# Residue replacements in a nanobody against a Metabacillus replication protein

The target is a replication protein from Metabacillus; the chain shown may be one domain of it.

Target sequence: MAKFKMVNTGFWRDPVVQEMAWEEKYFYLYLLTNPHATTDGSYQVSIEQISQKTRLSIEEVQALISRFSEHYQLISYNYETCEINVKKQGAYLQD

Starting nanobody (VHH) sequence: QVQLQESGGGLVQPGGSLRLSCAASGTISSASFLGWYRQAPGKERELVASINHRGKTRYAESVEGRFTISRDNVKNTLYLQMNSLKPEDTAMYYCRDFDTNSWGQGTQVTVSS

Here is the predicted structure of the unmutated complex.
């Protein structure tokens, strides 16, 4: 079974990524590459699942979601359905 | 814990200017991730402007070119310069520290002739 995703090296050259702190880059790569990630960028993941897998606290994950949805405008997250949409996933990932 | 307090709101005519301030009781450092939100009556609170730890700013489309966010790390204060104010800018304005999820109590801005 193929258990990998290819990430375009252009990720590190993206000006938006370059303005991020290290924990923001870590969080973004997690959202792009975790086993639940889909080709269209939409998938279900709870705050608790993200916290457990990244070792970030619940509060840190919530802060990162706010930064990414509101400041960076790279994701949207629905707390009622636990659905995330990662808006630029196709720019960095290859099948 | 960071405590935040806004000031500088008031009543102003369309086309006027106001400068909002947000004073912090804790430290606002160059690493702080800060923002200004507003909430008009009957609407959800929306992000107006934000500044990240590296000083990169972003603005809501409705205010771009008219509002400027800045911070003074010596005075431990976040600012919002609001120019060319319109009636639709009428709202309660809040500052937020994204790192601690701390909010101020708000300052009212009312734009009417």
């Amino acid at each position: 079974m193929a258990k990998f995703k290819m990430v375009n090296t252009g990720f590190w050259r993206d000006p938006v990524v370059q303005e991020m702190a290290w924990e923001e880059k870590y969080f973004y790569l997690y959202l792009l590459t975790n086993p639940h990630a889909t080709t269209d960028g939409s998938y279900q993941v709870s705050i608790e699942q993200i916290s457990q897998k990244t070792r970030l606290s619940i509060e840190e994950v919530q802060a990162l979601i706010s930064r990414f949805s509101e400041h960076y405008q790279l994701i949207s997250y629905n707390y009622e359905t636990c659905e995330i949409n990662v808006k630029k996933q196709g720019a960095y990932l290859q099948d | 814990q960071v405590q935040l307090q806004e000031s500088g709101g008031g009543l102003v005519q369309p086309g006027g200017s106001l400068r909002l301030s947000c004073a912090a009781s804790g430290t606002i450092s160059s690493a702080s991730f800060l923002g200004w939100y507003r909430q008009a009556p009957g609407k959800e609170r929306e992000l107006v402007a934000s500044i990240n730890h590296r000083g990169k700013t972003r603005y809501a489309e409705s205010v771009e070119g008219r509002f400027t966010i800045s911070r003074d790390n010596v005075k431990n204060t976040l600012y919002l310069q609001m120019n060319s104010l319109k009636p639709e800018d009428t709202a309660m304005y809040y500052c937020r520290d994204f790192d601690t999820n701390s909010w101020g109590q708000g300052t009212q801005v009312t734009v009417s002739s």

Every structure and every binding effect described here comes from computer prediction, and none of it is an experimental finding. Residues are numbered sequentially along each chain, not by an antibody numbering scheme.

Trial 1. Two replacements are made in the starting design, which is the first working design: Arg58→Gln in CDR2 and Phe98→Glu in CDR3. Arg58 forms a salt bridge with target Glu19 and hydrogen-bonds to target His71, through both its side chain and its backbone. Phe98 rests against target Ser66 and Arg67. The pair scores far below the working design, which stays unchanged. Neither new side chain is placed reliably by the model. Gln58 has no charge with which to answer Glu19, a likely part of the loss, but the two replacements cannot be separated.

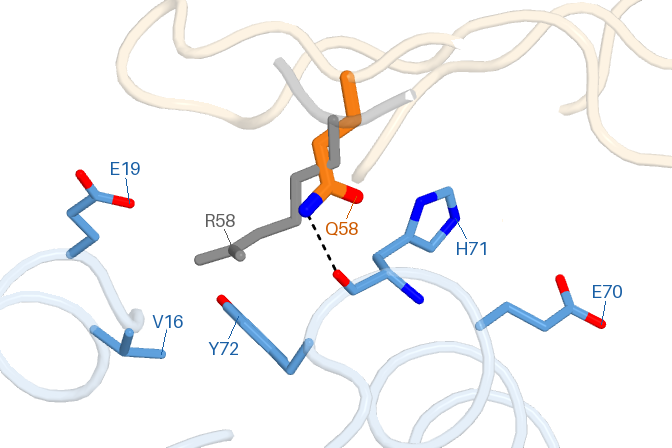
Close-up of Arg58→Gln, with the old side chain in gray, the new one in orange and target residues Val16, Glu19, Glu70, His71 and Tyr72 in blue. These views use one predicted model apiece and draw its polar contacts as dashes; a bond that most other predictions lack is treated as absent in the text.

Trial 2. Here Ser50→Leu and Arg58→Trp are made together, both in CDR2. Ser50 hydrogen-bonds to target His71 and lies against it; Arg58 has the Glu19 and His71 contacts described above. Predicted affinity is much lower, and the working design is kept. No dependable position emerges for Leu50 or Trp58. Leu cannot replace the hydrogen bond of Ser, and Trp cannot replace the positive charge of Arg, so either change may contribute.

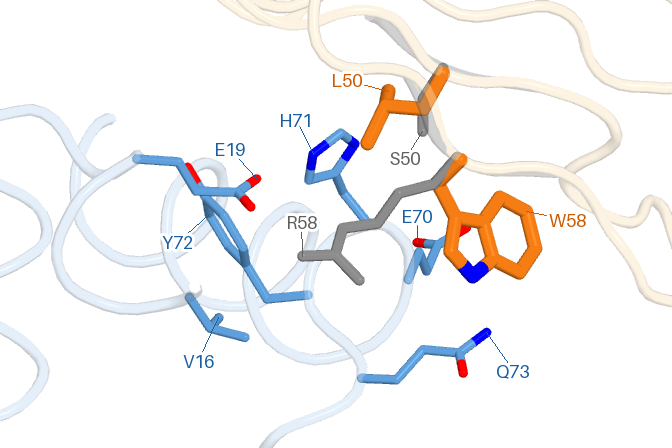
Close-up of Ser50→Leu and Arg58→Trp, laid onto the earlier design's pose, with target residues Val16, Glu19, Glu70, His71, Tyr72 and Gln73.

Trial 3. A single replacement, Arg54→Thr, is made in CDR2. Arg54 lies against target Glu19. The modelled interaction is essentially unchanged, so the working design stays as it is. Thr54 has no lasting contact with the target. Elsewhere, binder Asn52 loses its hydrogen bonds to the Glu19 backbone and to Tyr72, and Tyr37 no longer rests against Glu70. In exchange, the backbone of Ala31 hydrogen-bonds to Arg67, and Phe98 reaches Glu70 and His71. The contact made by Arg54 probably contributes little here.

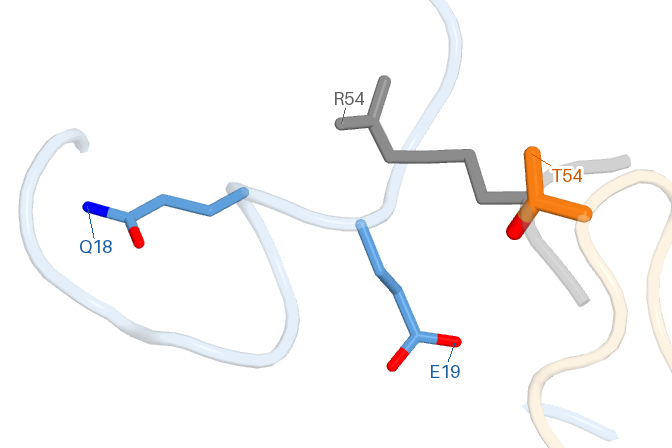
Close-up of Arg54→Thr, with target residues Gln18 and Glu19.

Trial 4. The replacement is Phe98→Asn in CDR3. Phe98 lies against target Ser66 and Arg67. This variant scores above the working design and replaces it, so Asn98 is carried forward. The side chain of Asn98 hydrogen-bonds to Arg67 and to the backbone of Ala63, and it touches both residues. A plausible reason is that a small polar side chain can form hydrogen bonds that Phe cannot.

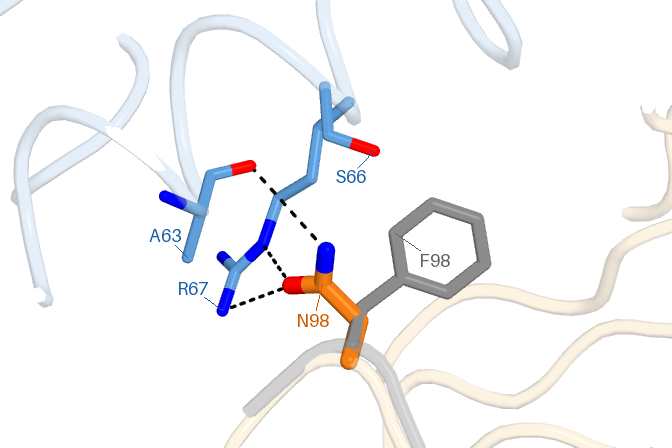
Close-up of Phe98→Asn, with target residues Ala63, Ser66 and Arg67.

Trial 5. In CDR1, Phe33→Leu is tested alone. Phe33 sits against target Arg67, His71 and Tyr72. The replacement brings a large predicted loss, and the working design is retained. The model gives Leu33 no trustworthy placement. Leu is still hydrophobic, so the loss suggests that the larger aromatic ring matters, not greasiness alone.

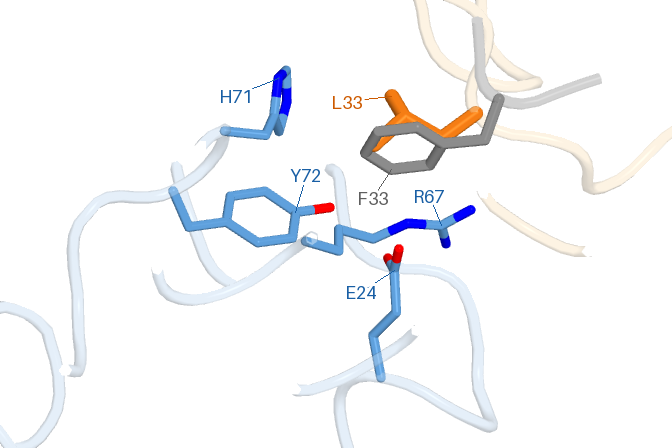
Close-up of Phe33→Leu, with target residues Glu24, Arg67, His71 and Tyr72.

Trial 6. Ser50→Asp is the only replacement. Ser50, in CDR2, hydrogen-bonds to target His71 and rests against it. The modelled interaction becomes much weaker, and the working design does not change. Asp50 has no well-defined position. Asp is larger than Ser and negatively charged, so this site may favor a small, neutral side chain.

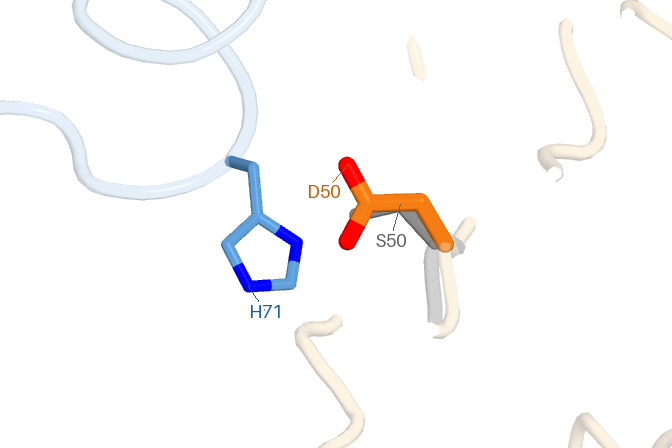
Close-up of Ser50→Asp, laid onto the earlier design's pose, with target residue His71.

Trial 7. Ile51→Arg in CDR2 is combined with Arg96→Leu in CDR3. Ile51 makes only a marginal contact with target His71, whereas Arg96 forms a salt bridge with target Glu70 and hydrogen-bonds to Ser66. The double variant is expected to reduce affinity greatly, so the working design remains. Neither new residue is modelled with confidence. Leu96 cannot form a salt bridge with Glu70, which may explain part of the loss, though Arg51 may also do harm.

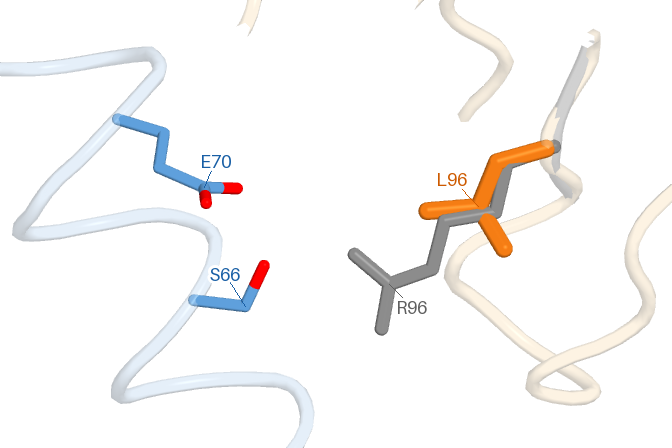
Close-up of Arg96→Leu, laid onto the earlier design's pose, with target residues Ser66 and Glu70.

Trial 8. Ser50→His and Arg96→Tyr are made together. Ser50 contacts target His71 through a hydrogen bond, and Arg96 engages Ser66 and Glu70 as before. The variant scores far below the working design, which is left in place. The predicted positions of His50 and Tyr96 are both unreliable. Tyr lacks the positive charge that pairs with Glu70, and His is much bulkier than Ser; the trial does not show which matters more.

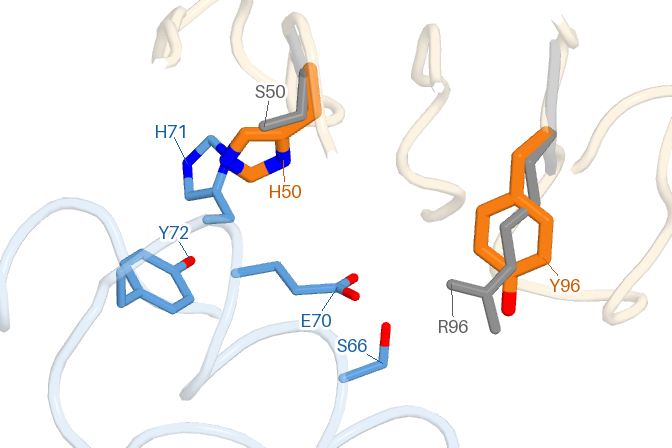
Close-up of Ser50→His and Arg96→Tyr, laid onto the earlier design's pose, with target residues Ser66, Glu70, His71 and Tyr72.

Trial 9. Phe33→Gln is tested alone. The original ring lies against target Arg67, His71 and Tyr72. Predicted affinity is much lower, and Phe33 stays in the working design. No firm placement is found for Gln33. Gln is polar and has no aromatic ring, so it is probably a poor substitute for Phe at this surface.

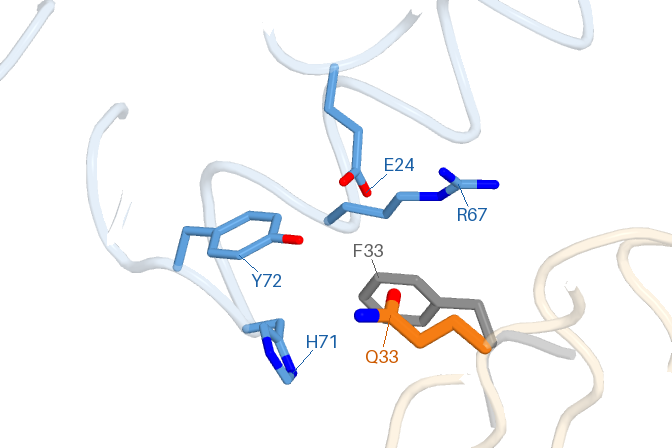
Close-up of Phe33→Gln, laid onto the earlier design's pose, with target residues Glu24, Arg67, His71 and Tyr72.

Trial 10. The replacements are Ser50→Arg in CDR2 and Asp99→Leu in CDR3. Ser50 hydrogen-bonds to target His71, and Asp99 forms a salt bridge with target Arg67. Together they give a large predicted loss, and the working design carries on unaltered. The model is unsure where either new side chain goes. Leu99 has no charge to pair with Arg67, a likely contributor, although the large, charged Arg50 could be just as damaging.

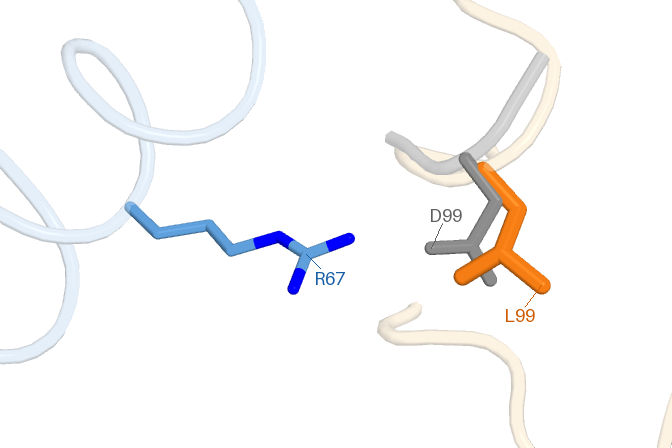
Close-up of Asp99→Leu, laid onto the earlier design's pose, with target residue Arg67.

Trial 11. The single replacement is Phe33→Asp. It removes the ring that sits against target Arg67, His71 and Tyr72. The modelled interaction weakens greatly, so the working design is kept. Asp33 cannot be placed with any certainty. A negative charge near Arg67 might have seemed attractive, but it evidently does not make up for the lost aromatic surface in the prediction.

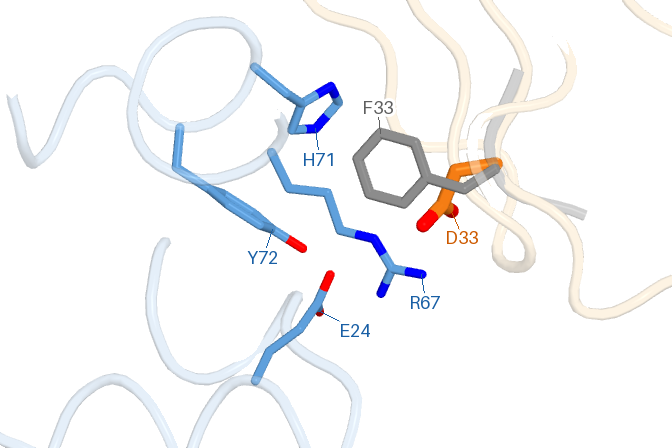
Close-up of Phe33→Asp, laid onto the earlier design's pose, with target residues Glu24, Arg67, His71 and Tyr72.

Trial 12. Thr57→Ala is made in CDR2. Thr57 only grazes target His71. The variant scores level with the working design, which is not replaced. Ala57 has no lasting contact with the target. Since so little contact was there to lose, the flat result is unsurprising.

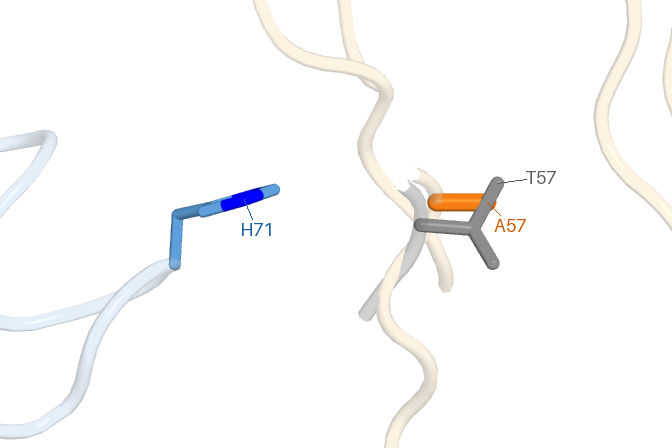
Close-up of Thr57→Ala, with target residue His71.

Trial 13. Lys56→Val in CDR2 is joined by Asn98→Ile in CDR3. Lys56 lies against target Glu19; Asn98 touches Ala63 and Arg67 and hydrogen-bonds to Arg67 and the Ala63 backbone. There is a large predicted gain, and both replacements enter the working design. Val56 still rests against Glu19. Ile98 now lies against Ser66 and Glu70, and its backbone hydrogen-bonds to Ser66. The backbone of Ala31 also hydrogen-bonds to Arg67, Arg96 lies against Glu70, and Asp99 touches Ala63. Lost are the contacts of Tyr37 and Leu47 against Glu70 and the hydrogen bond from Asn52 to the Glu19 backbone. Ile98 may fit well as a hydrophobic residue less bulky than Phe, but the gain belongs to the pair.

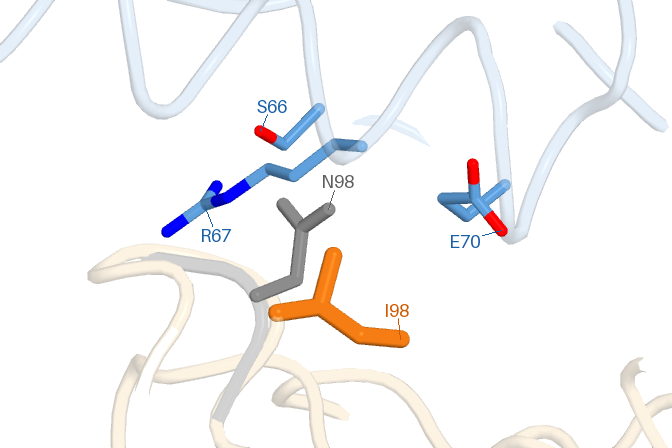
Close-up of Asn98→Ile, with the old binder laid onto the new pose and target residues Ser66, Arg67 and Glu70.

Trial 14. Ile51→His and Asp99→Asn are made together. Ile51 grazes target His71, while Asp99 touches Ala63 and holds a salt bridge with Arg67. Predicted affinity is much lower, and the working design stands. His51 still only grazes His71, and Asn99 keeps a hydrogen bond to Arg67 but not the salt bridge. Asn52 gains a hydrogen bond to Tyr72. Gone are the hydrogen bonds from the Ala31 backbone to Arg67 and from Arg54 to the Gln18 backbone, along with the contact of Arg96 against Glu70. Losing the charge at position 99 is a likely factor, though His51 may share the blame.

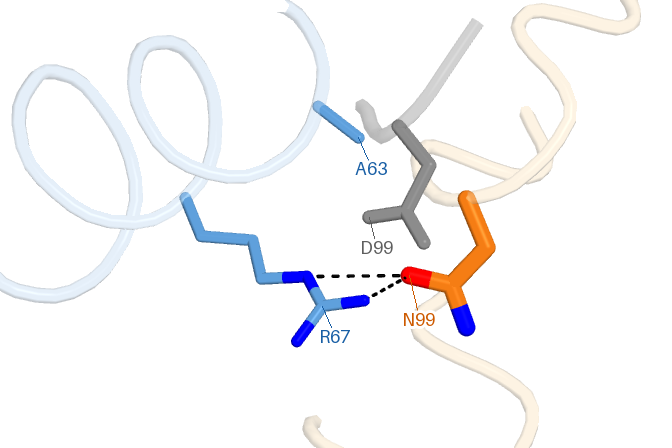
Close-up of Asp99→Asn, with target residues Ala63 and Arg67.

Trial 15. Three CDR2 replacements come together: Asn52→Ser, His53→Gly and Val56→Asn. Asn52 lies against target His71, His53 touches Ala21 and hydrogen-bonds to Glu24, and Val56 rests against Glu19. The triple variant is expected to enhance affinity, and all three replacements are carried forward. Ser52 merely grazes His71, Gly53 has no lasting contact, and Asn56 remains against Glu19. Arg54 also loses its hydrogen bond to the Gln18 backbone. The contacts do not explain the gain, and it cannot be assigned to any one replacement.

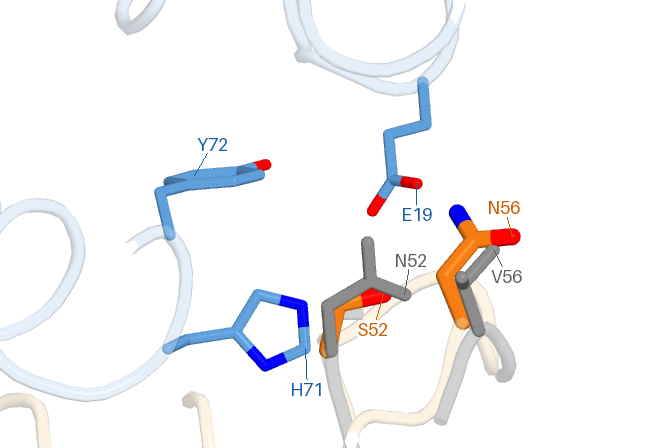
Close-up of Asn52→Ser and Val56→Asn, with target residues Glu19, His71 and Tyr72.

Trial 16. Phe33→Trp in CDR1 accompanies Arg54→Tyr in CDR2. Phe33 now sits against target Glu24, Arg67, His71 and Tyr72, and Arg54 grazes Glu19 and Met20. The variant scores below the working design, which is retained. Trp33 keeps all four contacts, and Tyr54 lies against Ala21 and Glu24 and hydrogen-bonds to Glu24. Ser52 settles against His71, but the hydrogen bond from the Ala31 backbone to Arg67 disappears. The contacts alone do not account for the loss; the extra bulk of Trp33 is one possibility.

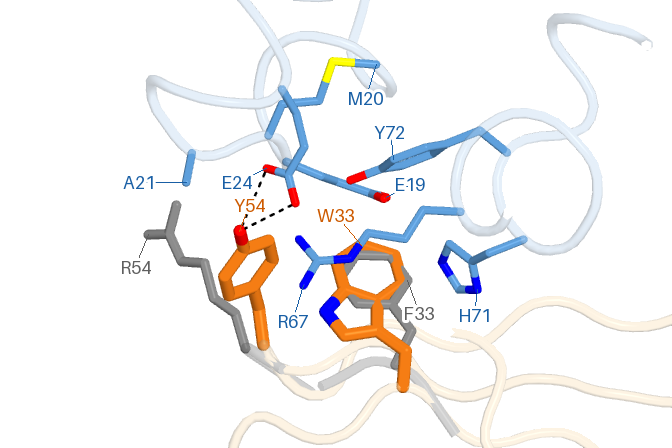
Close-up of Phe33→Trp and Arg54→Tyr, with target residues Glu19, Met20, Ala21, Glu24, Arg67, His71 and Tyr72.

Trial 17. Phe33→Asn and Arg54→Trp are made together. The old residues have the contacts given in the previous trial: Phe33 against four target residues, Arg54 grazing two. The result is a large predicted loss, and the working design is unchanged. Neither Asn33 nor Trp54 has a believable position. Asn is small and polar and lacks a ring, so its presence at position 33 is a likely cause, but Trp54 cannot be cleared.

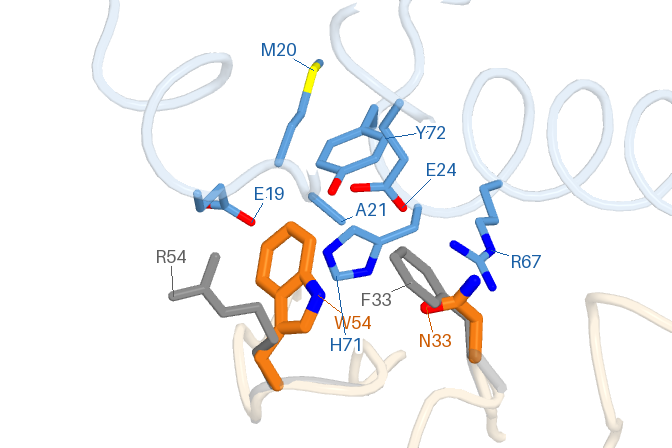
Close-up of Phe33→Asn and Arg54→Trp, laid onto the earlier design's pose, with target residues Glu19, Met20, Ala21, Glu24, Arg67, His71 and Tyr72.

The best design overall is the one from trial 15. It differs from the start by Asn52→Ser, His53→Gly, Lys56→Asn and Phe98→Ile, and its predicted affinity is far higher.

Final design sequence: QVQLQESGGGLVQPGGSLRLSCAASGTISSASFLGWYRQAPGKERELVASISGRGNTRYAESVEGRFTISRDNVKNTLYLQMNSLKPEDTAMYYCRDIDTNSWGQGTQVTVSS

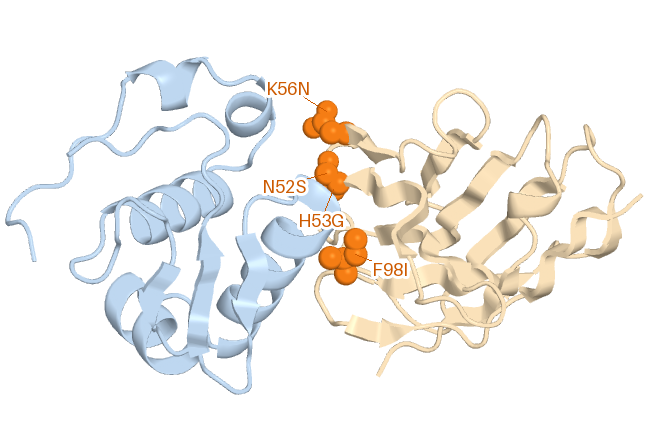
The whole final complex, with the target in pale blue, the binder in pale orange and the side chains that differ from the start as orange spheres.

What this target wants from a binder, according to the predictions, is an aromatic center flanked by well-matched charges. At binder position 33 they favor Phe against target Glu24, Arg67, His71 and Tyr72. Leu, Gln and Asp each fail badly there alone; Trp and Asn also lose, but only in paired trials. At position 50 they favor a small, neutral Ser that can hydrogen-bond to His71. Asp fails alone, and Leu, His and Arg fail in company.

The charged positions need more caution, because every trial there changed something else too. Still, the predictions favor keeping Arg58 opposite Glu19, Arg96 opposite Glu70, and Asp99 opposite Arg67, and avoiding neutral replacements. Position 98 seems to suit a side chain less bulky than Phe: Asn improves on it alone, and Ile does better still alongside Lys56→Val. Glu98 appears only in a failed pair.

The rest of CDR2 is more forgiving in places. Thr54 and Ala57 change little, and Ser52, Gly53 and Asn56 are favored as a set. Arg or His at position 51 is best avoided, though neither was tested alone. The final lesson is that counting contacts is not enough: trial 15 gains while losing several, and trial 16 loses while keeping those of the central ring.